The target is the FAD-binding FR-type domain of the ferric siderophore reductase from Shewanella frigidimarina.

Target sequence: SPTRLTYISDIIEISPYLRRLVLSGEQLANFPADQQGAYVKVLIPQPGETTVNMTLTGPNAAIKRSYTIREFDPVRGQLSLDFVINKHTGPATDWAKLANVGDTVAIAGPGPLKMNRFD

Starting antibody Fv, numbered sequentially along each chain: VH: QVQLQQSGPRLVRPSQTLSLTCAISGDSITSSNVAWSWIRQSPSRGLEWLGRTYYVSRWYNDYAVSVKSRITVNPDTSRNQFTLQLNSVTPEDTALYYCARLLELEGSGSEYFDYWGQGTLVTVSS VL: QSALTQPASVSGSPGQSITISCTGTSSDVGSLYFLSWYQQHPDKAPKVLLYEASKRASGVSSRFSGSKSGNTASLTISGLQAEDQADYHCSSLDINQEYVFGGGTKLTVL

The predicted pose of the binder on its target:
């Protein structure tokens, strides 16, 4: 499954505990429609870094966290993901709390629509 | 074959710290795409995930909101084991405690608990 | 309020098929894509039966099958046998990145 580089085009503060990140970028042009309710893996940078190792497996792969696709707008090419913040600690919640418009976000998915039957 | 062997005391006084150990054989605690987890089971709350530790270039911890102020999960790479510490226990912490490996499958990214320890019944009473 | 709801008990006779449901709230557990099912015999640790709602873990009999539709996943046990008498738990990731379990279903084989 391909890894896509996106950037945060908007941040919506839904509540003190819930942040919506809107992801944009040309690599979302072929993102499949009708994936509402499916998931992506967000690759989480190490603290203080804005880039990640794009390799999905192995000892140097980034931390990956599954996020439900809140919405994908195929006309605008925009993917919305909701992050719980200020409730617990962890690499994804901590990263999302400090994220800014313009930050790059690497994602994998959406989850496989169909697995190769020989795998 | 991966095996998880639990140890630790089964009676703890209120306000004390509950400590349990999970020893791993057949896998390394620093293996990629796994997390080492604690889950407890009680009649009133069923199975309840408490937290995990895992290694990606360094150690990370994720803890359930309900226990985050009292829990620590520590890896010990030299002994290939990890521990649960739960501070300030009350009788509501009486439960059967399990350690478990959370596996993330390559490709699909699915996650599930594929190996479990034998369970340790911990009673919190005075 | 549980994020995953299961019936407390179900029963069946040997040779029959039974189905156990696991229903999630849409706000907490999403689409149940990563829902897993666990079997737990008395005094034993849980053992994974299914992952991704419908895929069998290694060594699990084809008598166990799973499906999902909307916010409900189902575990079906066909050809019910006495050793299937156990508790069954579903589990999924929630919006807080925590693993949640259903309350469990006790299966009695009559």
């Amino acid at each position: 499954s391909p890894t896509r580089l996106t950037y945060i085009s908007d941040i919506i503060e839904i509540s003190p505990y819930l942040r919506r990140l809107v992801l944009s970028g040309e690599q979302l042009a072929n993102f499949p429609a009708d994936q509402q309710g499916a998931y992506v893996k967000v690759l989480i940078p190490q603290p203080g870094e804005t880039t990640v190792n794009m390799t999905l497996t192995g000892p140097n792969a980034a931390i990956k966290r599954s996020y439900t696709i809140r919405e994908f707008d195929p006309v605008r090419g925009q993917l919305s993901l909701d992050f719980v913040i200020n409730k617990h600690t962890g690499p994804a919640t901590d990263w999302a709390k400090l994220a800014n418009v313009g930050d790059t976000v690497a994602i994998a998915g959406p989850g496989p629509l169909k697995m190769n039957r020989f795998d | 074959q991966v095996q998880l062997q639990q140890s630790g005391p089964r009676l703890v006084r209120p306000s004390q710290t509950l400590s349990l150990t999970c020893a791993i054989s057949g896998d390394s605690i620093t293996s990629s795409n796994v997390a080492w987890s604690w889950i407890r089971q009680s009649p009133s709350r069923g199975l309840e995930w408490l937290g995990r530790t895992y290694y990606v270039s360094r150690w990370y911890n994720d803890y359930a909101v309900s226990v985050k102020s009292r829990i620590t999960v520590n890896p010990d790479t030299s002994r290939n084991q990890f521990t649960l510490q739960l501070n300030s226990v009350t009788p509501e912490d009486t439960a059967l405690y399990y350690c478990a490996r959370l596996l993330e499958l390559e490709g699909s990214g699915s996650e599930y608990f594929d190996y479990w320890g034998q369970g340790t019944l911990v009673t919190v009473s005075s | 309020q549980s994020a995953l709801t299961q019936p407390a008990s179900v029963s069946g006779s040997p040779g029959q098929s039974i189905t156990i449901s696991c229903t999630g709230t849409s706000s907490d557990v999403g689409s149940l894509y990563f829902l897993s099912w666990y079997q737990q015999h008395p005094d034993k640790a849980p053992k994974v039966l299914l992952y991704e709602a419908s895929k069998r873990a290694s060594g699990v009999s084809s008598r166990f099958s799973g499906s999902k539709s909307g916010n409900t996943a189902s575990l079906t046990i066909s050809g019910l046998q006495a050793e299937d008498q156990a508790d069954y738990h579903c589990s999924s990731l929630d919006i807080n990145q925590e693993y949640v379990f259903g309350g469990g279903t006790k299966l009695t084989v009559l």

All structures and binding outcomes here are computed predictions, with no measurements behind them.

## Mutant 1: light 34

With leucine in place of light Phe34, predicted binding is much stronger. Both side chains rest against target Tyr39, so the smaller, aliphatic one may simply fit that ring better. Elsewhere, heavy Glu104 gains a salt bridge to target Lys64, while heavy Arg58 loses its hydrogen bond to target Gln46. This becomes the current lead.

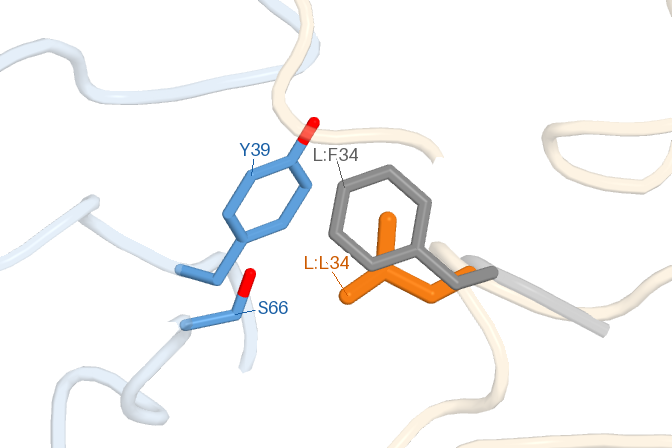
Leucine (orange) in place of light Phe34 (gray), with target Tyr39 and Ser66 (blue). Each close-up shows one of several predicted models, with close polar atoms joined by dashes; some don't hold up in repeat predictions, and the text doesn't count them.

## Mutant 2: heavy 56, light 95

Lysine in place of heavy Val56 and arginine in place of light Ile95 make predicted binding much weaker. The original side chains lie against target Ile63 and Val84, respectively. Long, charged replacements may suit these hydrophobic contacts poorly, but the mutant cannot be placed reliably, and neither substitution can be singled out.

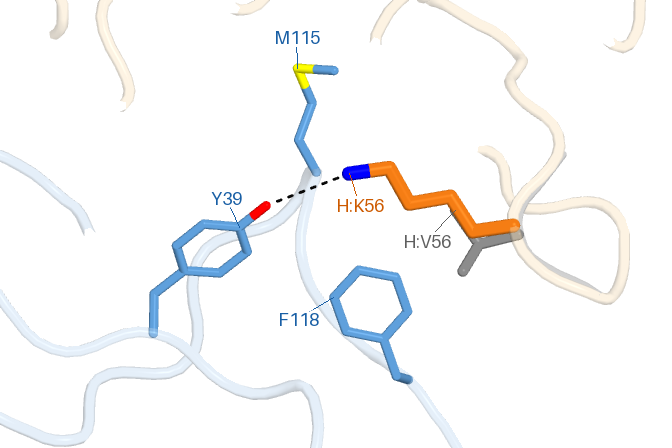
Lysine in place of heavy Val56, with the old binder overlaid on the new pose and target Tyr39, Met115 and Phe118 drawn.

## Mutant 3: heavy 56 and 106

Pairing lysine in place of heavy Val56 with threonine in place of heavy Glu106 gives much weaker predicted binding. In the current lead, these positions touch target Ile63 and Thr57; the mutant's contacts are uncertain. Lysine is common to both setbacks, which casts suspicion on it without isolating it.

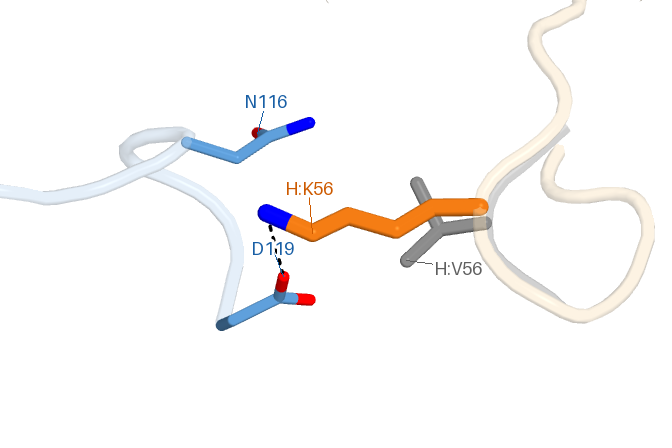
Lysine in place of heavy Val56, with the old binder overlaid on the new pose and target Asn116 and Asp119 drawn.

## Mutant 4: heavy 104, light 33

Tyrosine in place of heavy Glu104 and leucine in place of light Tyr33 leave predicted binding about the same. The new tyrosine trades salt bridges with target Lys41 and Lys64 for packing against them. The leucine keeps target Tyr39 and exchanges Gly37 and Ala38 for Ser66. Heavy Glu111 picks up a salt bridge to target Lys41, perhaps offsetting the losses. Neither substitution is kept.

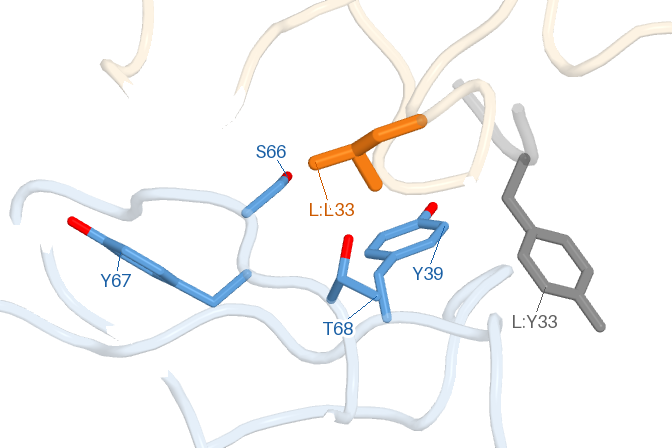
Leucine in place of light Tyr33, with the old binder overlaid on the new pose and target Tyr39 and Ser66 drawn.

## Mutant 5: heavy 54

With leucine in place of heavy Tyr54, predicted binding is weaker. This CDR-H2 tyrosine leans on target Ile63 and hydrogen-bonds to Arg65, whereas leucine only grazes the arginine. The position seems to benefit from an oxygen that can engage that positive charge.

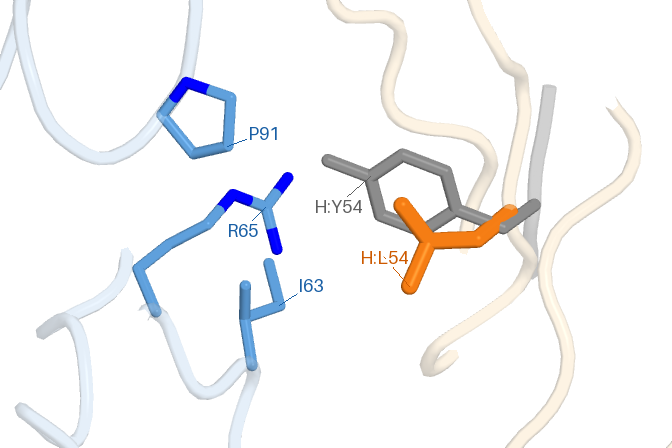
Leucine in place of heavy Tyr54, with target Ile63, Arg65 and Pro91.

## Mutant 6: heavy 109 and 110

Aspartate in place of heavy Gly109, together with tryptophan in place of heavy Ser110, makes predicted binding much weaker. The glycine backbone hydrogen-bonds to target Lys41, and the serine brushes target Tyr39. Added bulk may disturb CDR-H3, though no dependable structure emerges to show it.

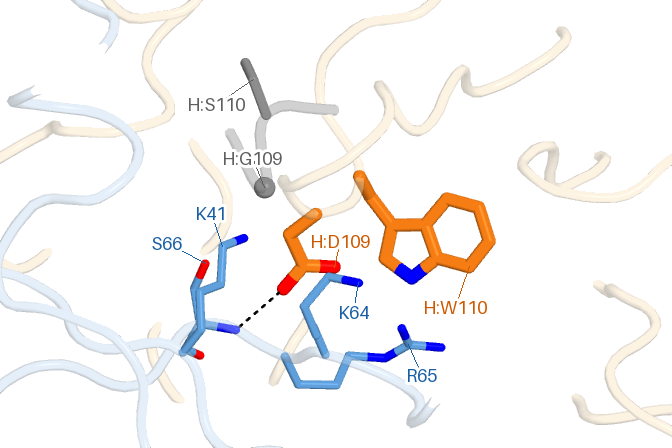
Aspartate and tryptophan in place of heavy Gly109 and Ser110, with the old binder overlaid on the new pose and target Lys41, Lys64 and Arg65 drawn.

## Mutant 7: light 33

Asparagine in place of light Tyr33 weakens predicted binding. The tyrosine spans target Gly37, Ala38 and Tyr39. Asparagine hydrogen-bonds to the target's Gly37 backbone, Thr68 and Asn116, but lets go of Tyr39. These polar bonds, which compete with water, apparently do not repay the lost packing.

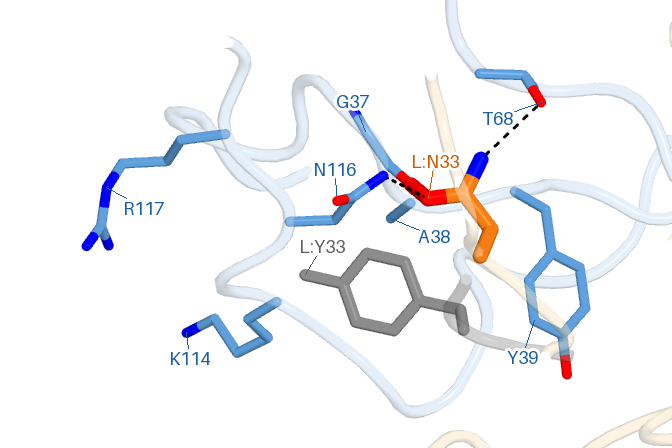
Asparagine in place of light Tyr33, with target Gly37, Tyr39, Thr68 and Asn116.

## Mutant 8: heavy 56 and 110

With tyrosines in place of heavy Val56 and Ser110, predicted binding is much weaker. Heavy Tyr56 adds hydrogen bonds to the backbone of target Ile44 and Ile63, while heavy Tyr110 scarcely reaches target Pro112. Meanwhile, heavy Tyr60 loses target Ile63, and heavy Val65 and light Asn96 lose contacts with target His88. Those losses may matter, but they do not clearly explain so large a drop.

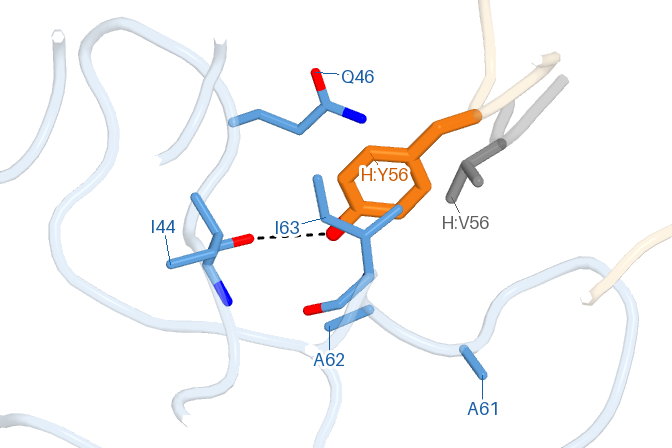
Tyrosine in place of heavy Val56, with target Ile44, Gln46, Ala62 and Ile63.

## Mutant 9: light 33 and 95

Combining asparagine in place of light Tyr33 with arginine in place of light Ile95 leaves predicted binding essentially unchanged. Here the asparagine retains target Tyr39. The arginine leaves target Val84 to touch Leu18 and form a salt bridge with Asp82. Since asparagine alone is weaker, arginine appears to compensate in this setting. The current lead stays.

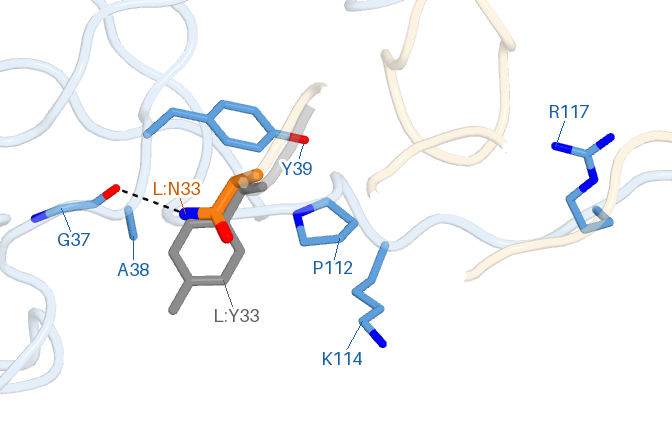
Asparagine in place of light Tyr33, with target Gly37, Ala38 and Tyr39.

## Mutant 10: heavy 54 and 107

Glutamate in place of heavy Tyr54 and serine in place of heavy Gly107 make predicted binding stronger. The hydrogen bond to target Arg65 becomes a salt bridge, and heavy Tyr63 gains a backbone hydrogen bond with target Thr89. Heavy 107 makes no consistent contact before or after. Charge pairing is a plausible explanation, although the substitutions are not tested separately. Both enter the current lead.

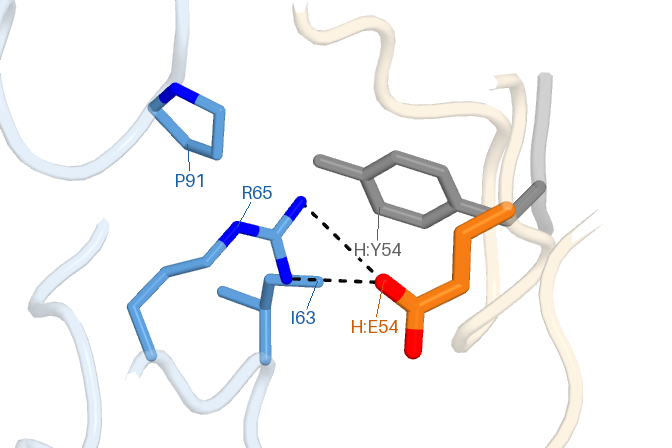
Glutamate in place of heavy Tyr54, with target Ile63, Arg65 and Pro91.

## Mutant 11: heavy 54, light 96

With tryptophan in place of heavy Glu54 and threonine in place of light Asn96, predicted binding is much weaker. Tryptophan lies against target Arg65 and Pro91 but cannot form the salt bridge. Threonine preserves the backbone hydrogen bond to target His88 and adds contact with Val84. The lost charge pair is the likelier cause, though either substitution could contribute.

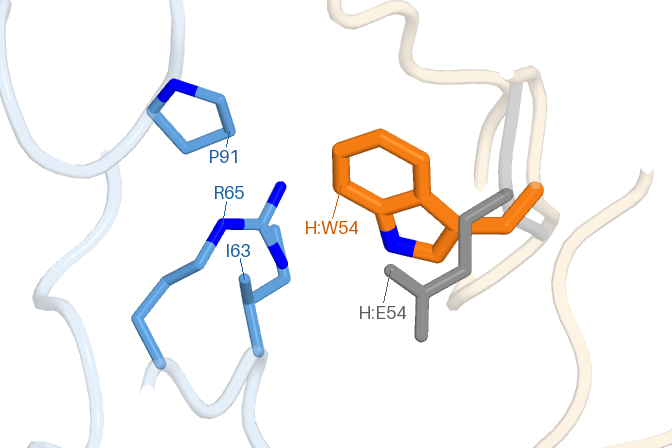
Tryptophan in place of heavy Glu54, with target Ile63, Arg65 and Pro91.

## Mutant 12: light 34 and 95

Phenylalanine in place of light Leu34, along with arginine in place of light Ile95, gives much weaker predicted binding. The outgoing residues contact target Tyr39 and Val84, and the mutant's placement is unreliable. Undoing the first improvement probably contributes, but arginine may also be less welcome without light Asn33.

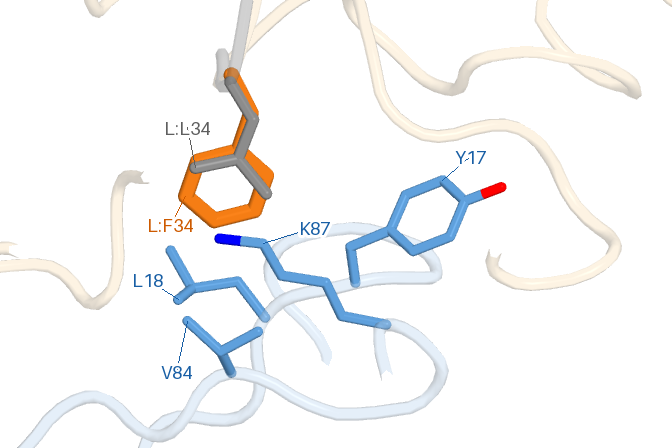
Phenylalanine in place of light Leu34, with the old binder overlaid on the new pose and target Tyr17, Leu18 and Val84 drawn.

## Mutant 13: heavy 106, light 30

Threonine in place of heavy Glu106 and valine in place of light Gly30 make predicted binding slightly stronger. Threonine maintains the contact with target Thr57. Where glycine hardly meets target Thr68, valine nestles against it and Tyr67 and makes a backbone hydrogen bond to Thr68. Light Ser31 loses its own backbone bond to that residue, which may limit the gain. Both substitutions are carried forward.

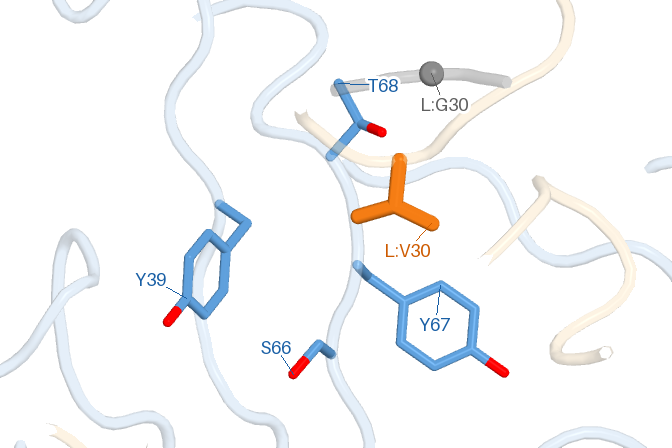
Valine in place of light Gly30, with target Tyr39, Tyr67 and Thr68.

## Mutant 14: heavy 58 and 107

With tryptophan in place of heavy Arg58 and valine in place of heavy Ser107, predicted binding is much weaker. In the current lead, the arginine hydrogen-bonds to target Gln46, and the serine now pairs backbone to backbone with target Met115. Hydrophobic replacements could upset either interaction, but the modelled complex is too uncertain to tell.

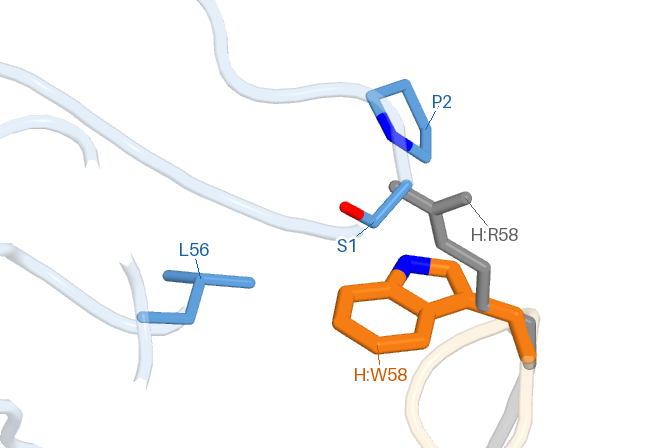
Tryptophan in place of heavy Arg58, with the old binder overlaid on the new pose and target Ser1, Pro2 and Leu56 drawn.

## Mutant 15: heavy 52 and 109

Phenylalanine in place of heavy Arg52 and aspartate in place of heavy Gly109 weaken predicted binding. Phenylalanine removes a positive charge beside target Arg65 but makes little contact. Aspartate replaces a backbone hydrogen bond to target Lys41 with a salt bridge, and also hydrogen-bonds to target Tyr39. These local changes look favorable and do not explain the result; heavy Tyr63 losing its hold on target Thr89 may contribute.

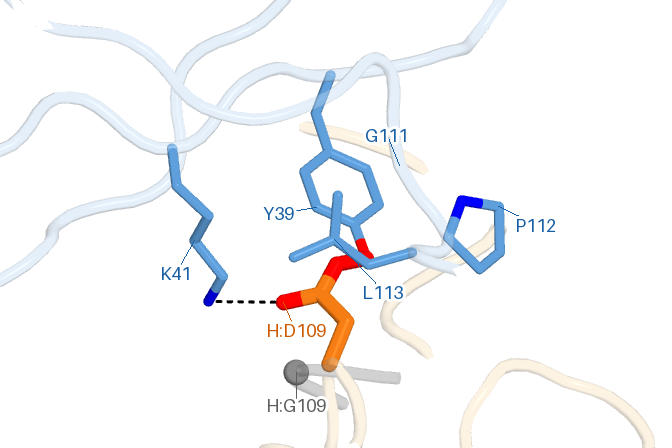
Aspartate in place of heavy Gly109, with target Tyr39, Lys41, Pro112 and Leu113.

## What the predictions favor

The best design is mutant 13, with much stronger predicted binding than the start. It carries heavy Glu54, Thr106 and Ser107, and light Val30 and Leu34.

Final sequence: VH: QVQLQQSGPRLVRPSQTLSLTCAISGDSITSSNVAWSWIRQSPSRGLEWLGRTEYVSRWYNDYAVSVKSRITVNPDTSRNQFTLQLNSVTPEDTALYYCARLLELTSSGSEYFDYWGQGTLVTVSS VL: QSALTQPASVSGSPGQSITISCTGTSSDVVSLYLLSWYQQHPDKAPKVLLYEASKRASGVSSRFSGSKSGNTASLTISGLQAEDQADYHCSSLDINQEYVFGGGTKLTVL

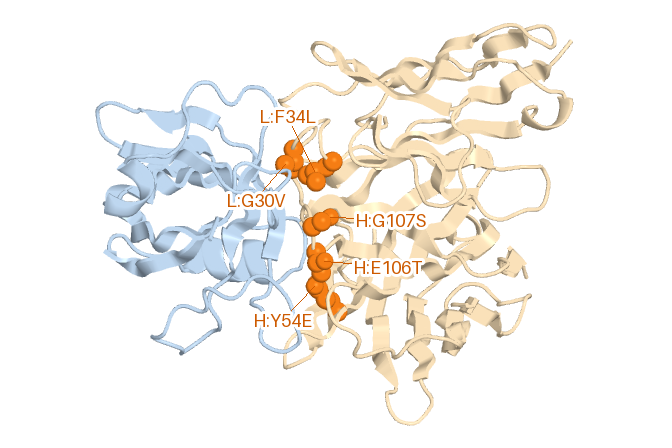
The final complex, with the target pale blue, the binder pale orange and side chains that differ from the start as orange spheres.

Around target Tyr39, the predictions favor close packing: leucine rather than phenylalanine at light 34, the clearest single gain, and a residue such as tyrosine at light 33 that stays against the ring. Target Arg65 appears to prefer an acidic partner at heavy 54, alongside heavy Asp62. Valine at light 30, against target Tyr67 and Thr68, adds a little when paired with heavy Thr106.

The best design also keeps compact hydrophobic residues at heavy 56 and light 95, facing target Ile63 and Val84, and glutamate at heavy 104 for target Lys41 and Lys64. Light 95 and heavy 104 do accept alternatives in particular combinations.

The predictions disfavor leucine at heavy 54 and asparagine alone at light 33. Larger residues at heavy 56, 109 and 110 also fare poorly, as do tryptophans at heavy 54 and 58, though all that evidence comes from paired substitutions. Extra local contacts alone do not ensure stronger predicted binding.